# Substitutions in a minibinder against a bacterial hotdog fold thioesterase

Target thioesterase: MDYPQFDYSKTVMGALGIEMLEFSPERVVAVMPVTWKTHNPYGTLHGGVSVVMAETVASAGSYLFIDHQKQSAVGLEINANHIKSVAQGMVKATGKPVHIGKKTIVWEIHIVDETEDLVCISRCTMAILDKSKNEISNK

Starting minibinder, 68 residues: RRRRGSREELIKVVRQARKALRSLKRKGKNGKAEDSDRRFLARTVVRRLSEAGFSPEIIEEVVELVLR

Backbone model:
Amino acid sequence: MDYPQFDYSKTVMGALGIEMLEFSPERVVAVMPVTWKTHNPYGTLHGGVSVVMAETVASAGSYLFIDHQKQSAVGLEINANHIKSVAQGMVKATGKPVHIGKKTIVWEIHIVDETEDLVCISRCTMAILDKSKNEISNK
Amino acid sequence: RRRRGSREELIKVVRQARKALRSLKRKGKNGKAEDSDRRFLARTVVRRLSEAGFSPEIIEEVVELVLR
Repeated sequence: MDYPQFDYSKTVMGALGIEMLEFSPERVVAVMPVTWKTHNPYGTLHGGVSVVMAETVASAGSYLFIDHQKQSAVGLEINANHIKSVAQGMVKATGKPVHIGKKTIVWEIHIVDETEDLVCISRCTMAILDKSKNEISNK
Repeated sequence: RRRRGSREELIKVVRQARKALRSLKRKGKNGKAEDSDRRFLARTVVRRLSEAGFSPEIIEEVVELVLR
């Protein structure tokens, strides 16, 4: 499957240490360390960082289903419920598409800790846009 | 005995890894954990045992025994 190569080195994904472990139409898996860079003031994984991780999975994964020469995927909506605190180690996000449409792709993302306990559940809607009509919004 | 917690940490890491593996097998197809999930679990075992001061040889053996 043809899709763009993503360089995370000068992005928030690189800053947080987000790494793709699996990248396929059936599932997208990413991992990220839990360190001071991802902490809230109480020393646990910031819920917003989990959301960055979830949106990263949905955004990157959507490119498996579009013609990236003519289309882009941009975030439209994301929601999340934060279940369990985690202070250190690593977390794993697993995303699967639950709807693949002409204008949107909806993802469900589960983030777990090292014992496979649920840390966050998220749903993310990606809007699919024509590049010729939306050049200003593409980065 | 400088690692009084190291034997306790080994037992804890192994117990937690086997619990995680059982969960992954239930979620996987035909009772098999996905390769990427197994790779993540292996990374966590290596990290935990390295932090506890175990040698690379012991860590490799534990990973092989636990995650097969």

The target site combined a nonpolar patch on β-strands (L21, V29, V31, M90) with charged neighbours (E19, E22, R27, K92) and an acidic loop running from D113 to E116. The binder's first helix lay against that loop. Its second helix set F40 on the patch, while binder D37 paired with target R27 and K92, binder R43 with target E19, and binder R47 with target E114.

All structures and binding effects here were computed, so they are predictions rather than measurements.

## E34D/L41I/R43H/R48A

The bottom line on E34D/L41I/R43H/R48A was far poorer predicted binding than the starting design, with no reliable placement on the target. Histidine is shorter than arginine and mostly neutral, so it may have forfeited R43's salt bridge to target E19, although the other substitutions could share the blame.

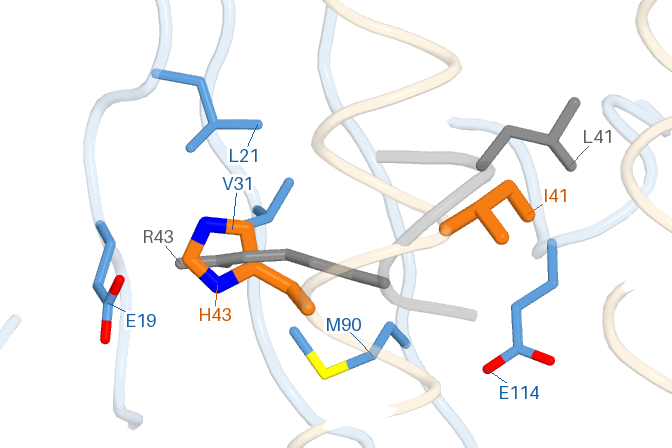
R43H and L41I near target E19, M90 and E114, with old side chains gray, new ones orange and target residues blue. Throughout, dashed lines are the polar contacts of just the one model drawn; the description keeps to bonds found in a majority of the models.

## T44S/R47H

Binding-wise, T44S/R47H was predicted to be severely impaired. Binder T44 had rested against target E114, and R47 had formed a salt bridge with it. Shortening both may have loosened that grip, but the new arrangement was too uncertain to tell.

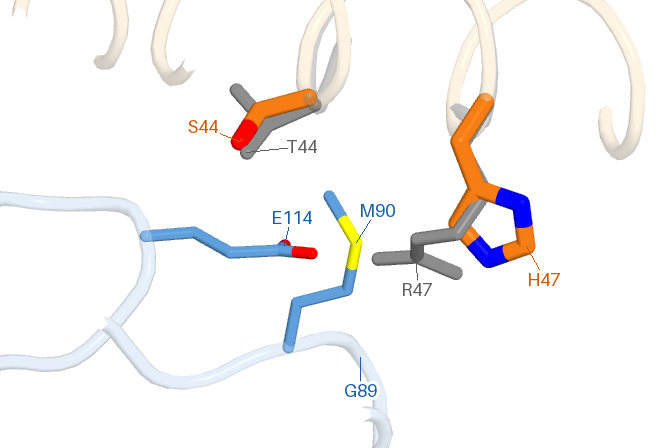
R47H and T44S overlaid on the earlier pose, beside target G89, M90 and E114.

## S23I/T44S

Swapped into the running best, S23I/T44S sharply impaired modelled binding. Binder S23 had only grazed target E116, and T44S removed just a methyl group beside target E114. No dependable complex emerged, and the old contacts did not explain so large a loss.

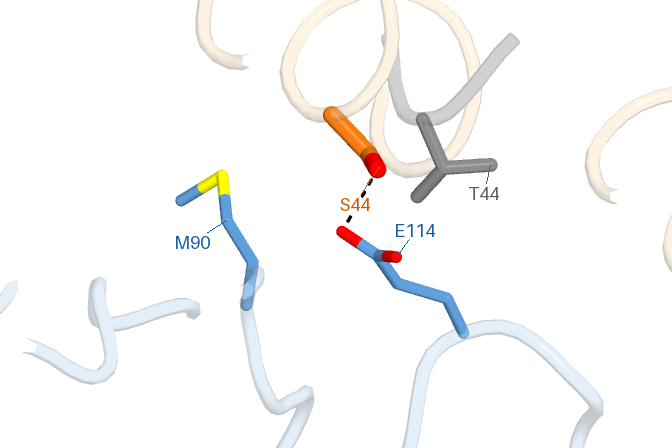
T44S beside target M90 and E114.

## L24F/K27H/R39E/F40Y

Once it carried L24F/K27H/R39E/F40Y, the binder was predicted to bind far more loosely, without a settled position. Binder K27 had paired with target E116, and R39 had donated a hydrogen bond to the backbone of target L21, which glutamate's carboxylate cannot do. F40Y also added a hydroxyl to the central ring. Any of these could have hurt.

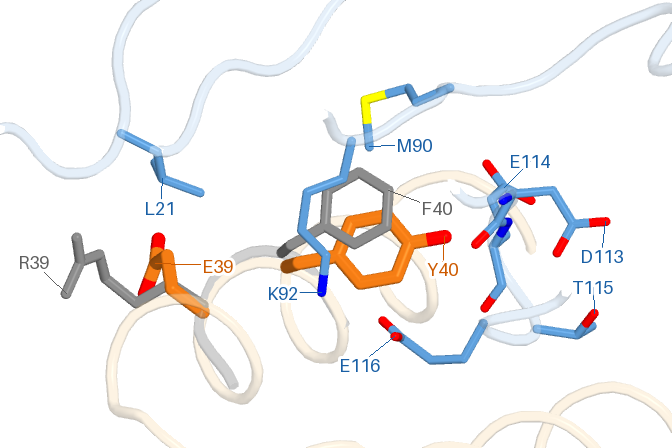
F40Y and R39E overlaid on the earlier pose, near target L21, M90, K92 and E114.

## G5P/A20G/R43K

The G5P/A20G/R43K candidate showed reduced predicted binding. Binder K43 kept the bridge to target E19 and added contact with L21, while R48 replaced R47 as the partner of target E114. Glycine gave up A20's packing against target T115 and E116, a possible cost. Binder position 5 made no lasting contact in either form.

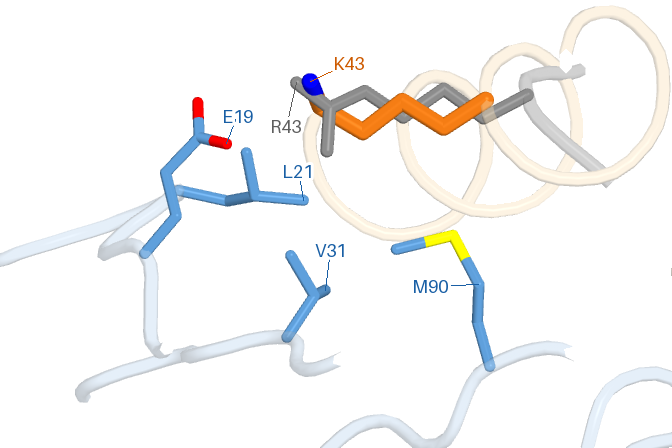
R43K among target E19, L21, V31 and M90.

## R43K/R47H

With R43K/R47H, the modelled binder held the target much less firmly. K43 again reached target E19. H47 traded arginine's bridge to target E114 for packing on P33, G89 and M90 and a hydrogen bond to the G89 backbone. Although binder R48 took over the bridge, Q16, A20 and L24 lost contacts with the acidic loop, suggesting that local gains came at the first helix's expense.

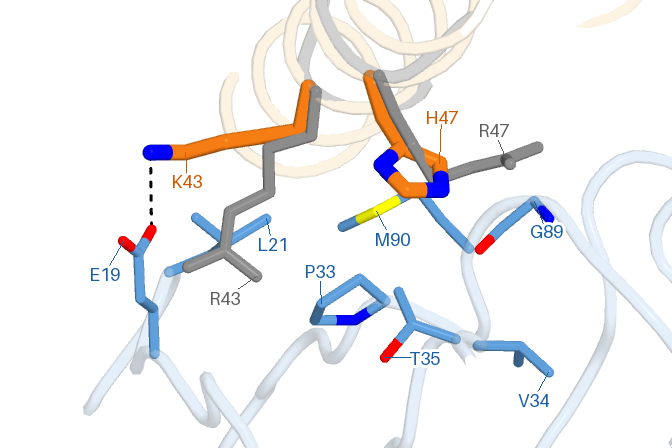
R47H and R43K near target E19, P33, G89 and M90, with the old binder overlaid on the new pose.

## L24V/S36A

For L24V/S36A, the verdict was improved predicted binding, and it became the running best. A36 gave up serine's hydrogen bonds to target E22 and R27 and nestled against L21 and V29, nonpolar neighbours that plausibly suited a methyl group. V24 still touched target E116, now joined by binder S23, and binder T44 reached target M90. Neither substitution was tested alone.

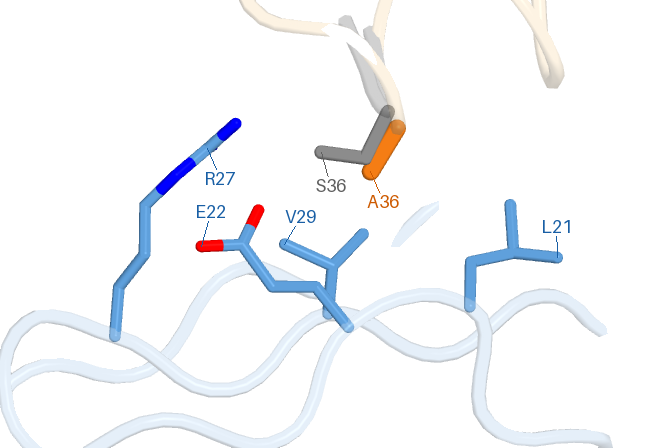
S36A among target L21, E22, R27 and V29.

## A20N/A36Y/R39F/F40N

In binding terms, A20N/A36Y/R39F/F40N was computed to be badly impaired, and it could not be placed with confidence. F40N removed the ring that had spanned target V31, M90, V91 and K92, while tyrosine may have overfilled the space beside target L21 and V29.

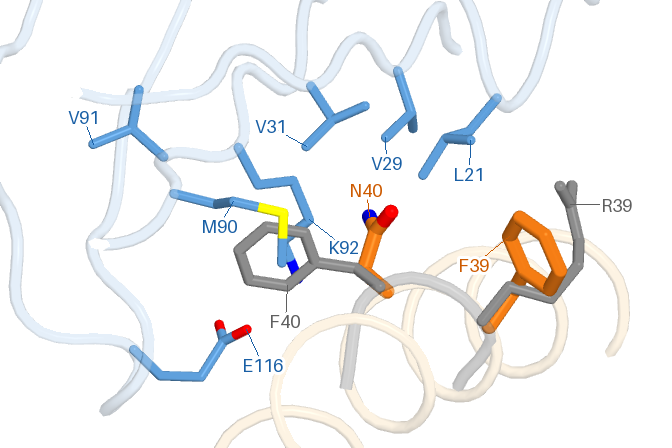
F40N and R39F overlaid on the earlier pose, near target L21, V31, M90 and K92.

## Q16R/A20G/S23V/T44S

Introduced into the running best, Q16R/A20G/S23V/T44S boosted predicted binding, and all four were carried forward. R16 added a salt bridge to target E114, although binder R47 lost its own. V23 lay against target E116, S44 retained contact with target M90 and E114, and binder K19 reached target T115 as G20 drew back from it.

Extra positive charge beside the acidic loop was a plausible but unisolated cause. A20G and T44S had both appeared in losing candidates, showing that a combination's result need not apply to each member.

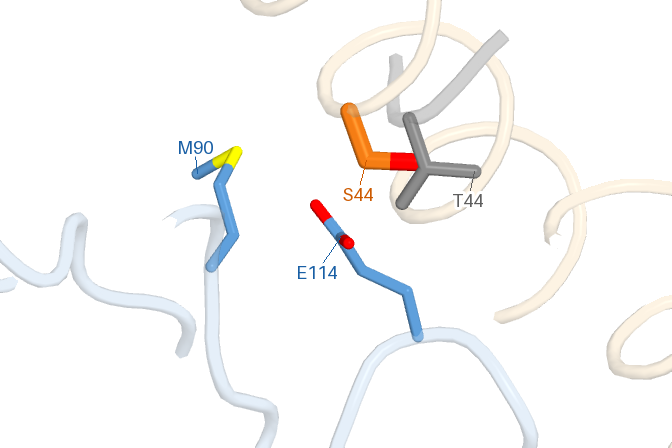
T44S with target M90 and E114.

## R16K/E34Y/D37E/R48K

Given R16K/E34Y/D37E/R48K, the binder was expected to bind much more loosely, and its position was unresolved. Three substitutions preserved charge but changed reach or shape, perhaps disturbing the bridges to target E114, R27 and K92. E34Y also removed a negative charge beside target R27.

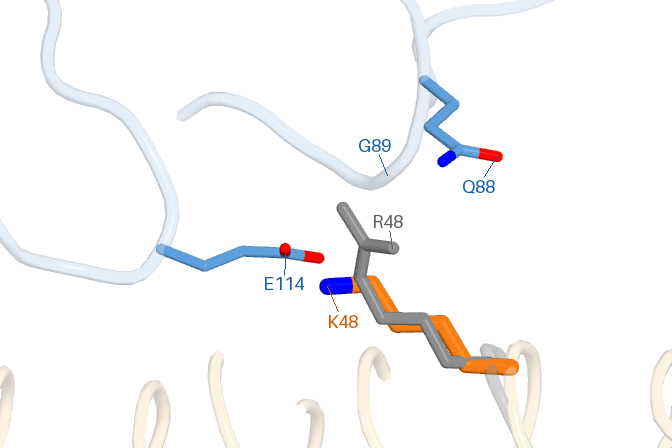
R48K overlaid on the earlier pose, near target Q88, G89 and E114.

## L41H/R48N

The L41H/R48N candidate showed essentially unchanged predicted binding and was not kept. Where leucine had only brushed the loop, H41 packed against it and hydrogen-bonded to target E116. However, N48 replaced a salt bridge to target E114 with a hydrogen bond, and binder K27 lost its bridge to target E116. Gains and losses may have cancelled.

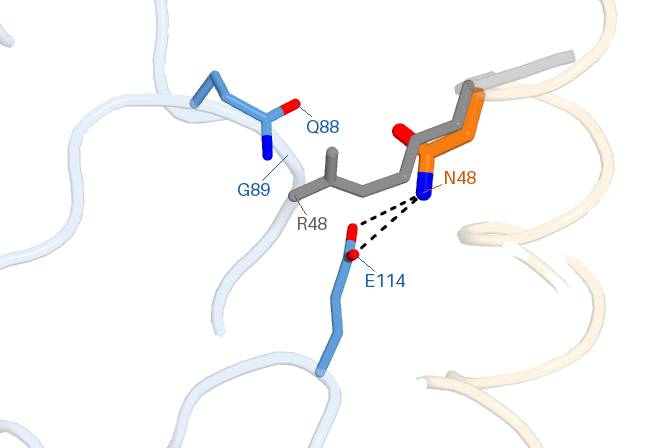
R48N near target Q88, G89 and E114.

## V24I/K27T/F40S

With V24I/K27T/F40S, the binder was predicted to hold on far less firmly, with no trustworthy bound structure. Serine probably could not replace F40's broad coverage of the patch, and threonine lacked the charge that K27 had offered target E116.

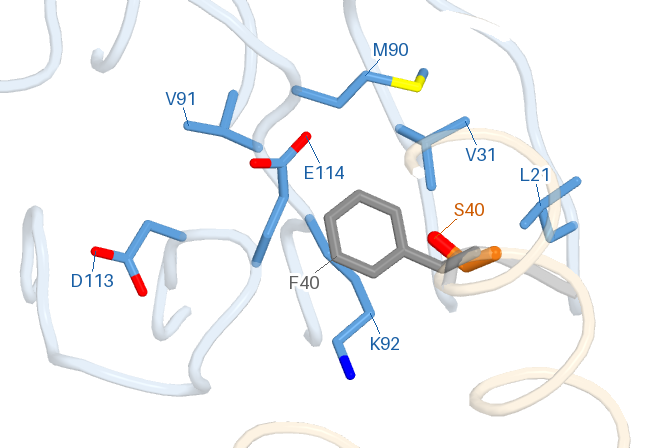
F40S overlaid on the earlier pose, against target V31, M90, V91 and K92.

## R16H/R39I/R47I/R48W

The upshot of R16H/R39I/R47I/R48W was far poorer computed binding and an uncertain interface. R16 and R48 had bridged to target E114, R39 had held target L21, and R47 had lain on target P33 and M90. Removing so much positive charge likely weakened attraction to this acidic site.

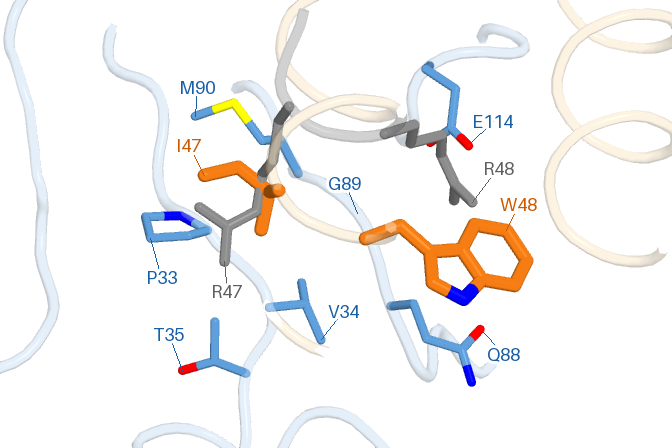
R47I and R48W near target P33, M90 and E114.

## D37F/L41R/R47Y/R48F

As for binding, D37F/L41R/R47Y/R48F was heavily impaired in the prediction, which gave no clear placement. Phenylalanine could reproduce neither D37's bridges to target R27 and K92 nor R48's bridge to target E114, a likely part of the cost.

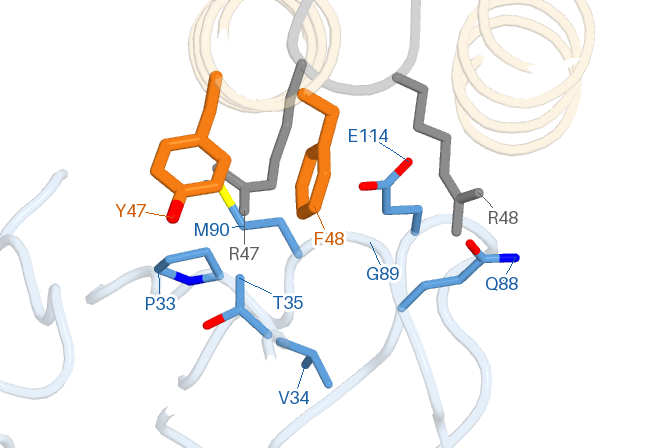
R47Y and R48F near target P33, M90 and E114.

## R16Y/L41T/R43E

Placed in the running best, R16Y/L41T/R43E greatly impaired predicted binding and left the complex ill defined. R16Y removed a charged partner of target E114, and R43E probably turned attraction to target E19 into repulsion.

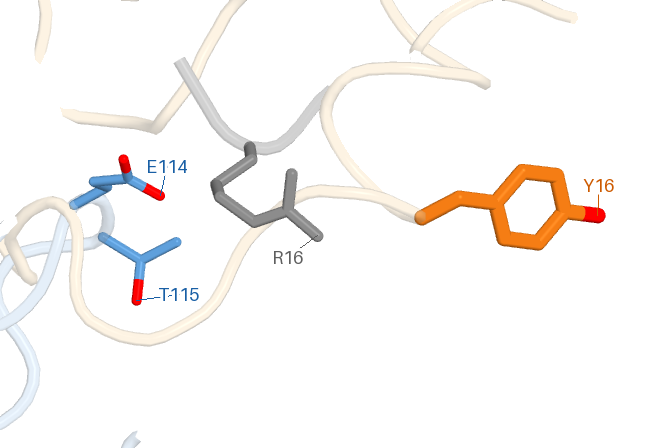
R16Y overlaid on the earlier pose, beside target E114 and T115.

## G20E/K27Y/A36S

Once G20E/K27Y/A36S was introduced, the modelled binder bound far more loosely, in no reliable orientation. G20E put a negative charge beside the acidic loop, K27Y removed a positive partner of target E116, and A36S restored a hydroxyl near target L21 and V29. Each might have contributed.

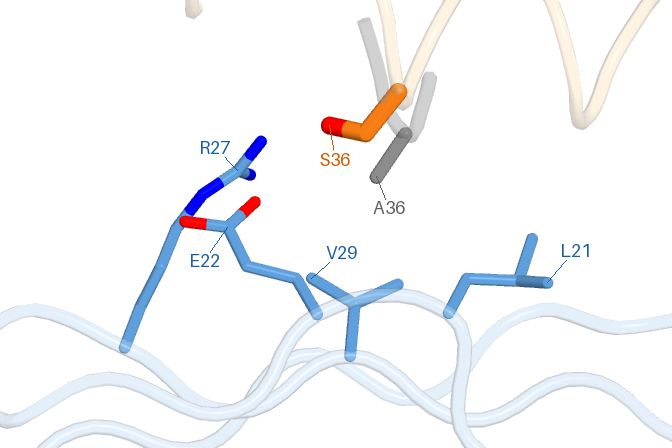
A36S overlaid on the earlier pose, among target L21, E22, R27 and V29.

## D35P/R43K/E60A

The D35P/R43K/E60A candidate showed improved predicted binding and became the running best. K43 kept the bridge to target E19 and touched M90, while binder S44 left target M90 and hydrogen-bonded to E114. Binder positions 35 and 60 made no persistent contact before or after. Removing their negative charges may have suited the acidic site, and proline may have steadied the start of the second helix, but no single cause was isolated.

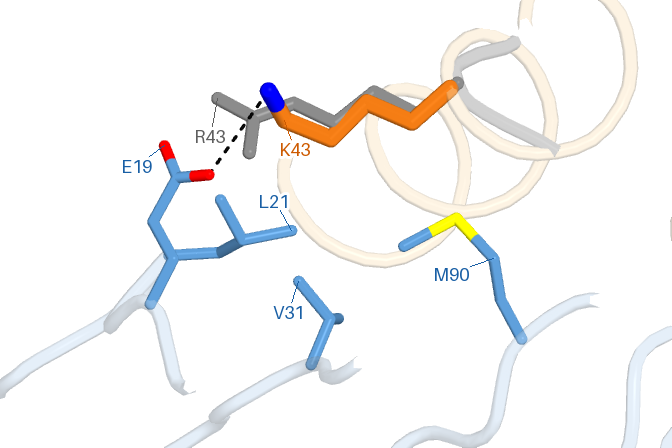
R43K with target E19, L21, V31 and M90.

## Q16R/A20G/S23V/L24V/D35P/S36A/R43K/T44S/E60A

Together, these substitutions made the overall best design, predicted to bind far better than the start through a confidently modelled interface.

Final sequence: RRRRGSREELIKVVRRARKGLRVVKRKGKNGKAEPADRRFLAKSVVRRLSEAGFSPEIIAEVVELVLR

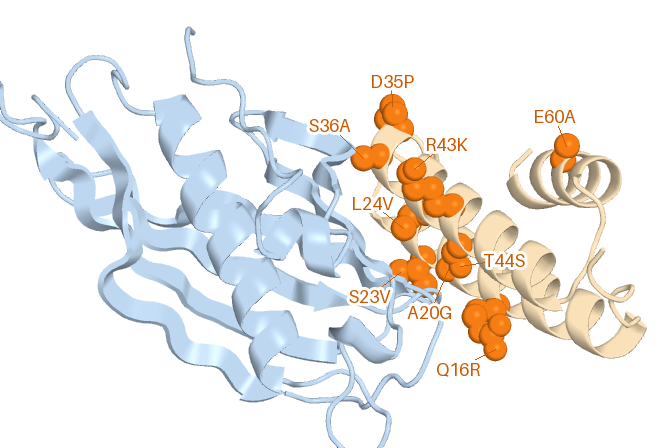
The final complex, with the target pale blue, the binder pale orange and substituted side chains as orange spheres.

## What the predictions favored

The predictions favored a nonpolar centre surrounded by matched charges. Binder F40 covered the target patch around V31 and M90, with a small alanine at binder position 36 against target L21 and V29. Binder R16 and R48 paired with target E114, K27 with target E116, and R39 and K43 with target E19, while acidic D37 met target R27 and K92. In support, binder valines 23 and 24 packed against target E116, S44 hydrogen-bonded to target E114, and R47 lay over target P33 and M90.

The changes to avoid were replacing binder F40, D37, K27 or R47, putting bulk at position 36, stripping away several positive charges, and facing the target's glutamates with acidic side chains. Each appeared only alongside other substitutions, so these are patterns in the predictions rather than isolated effects.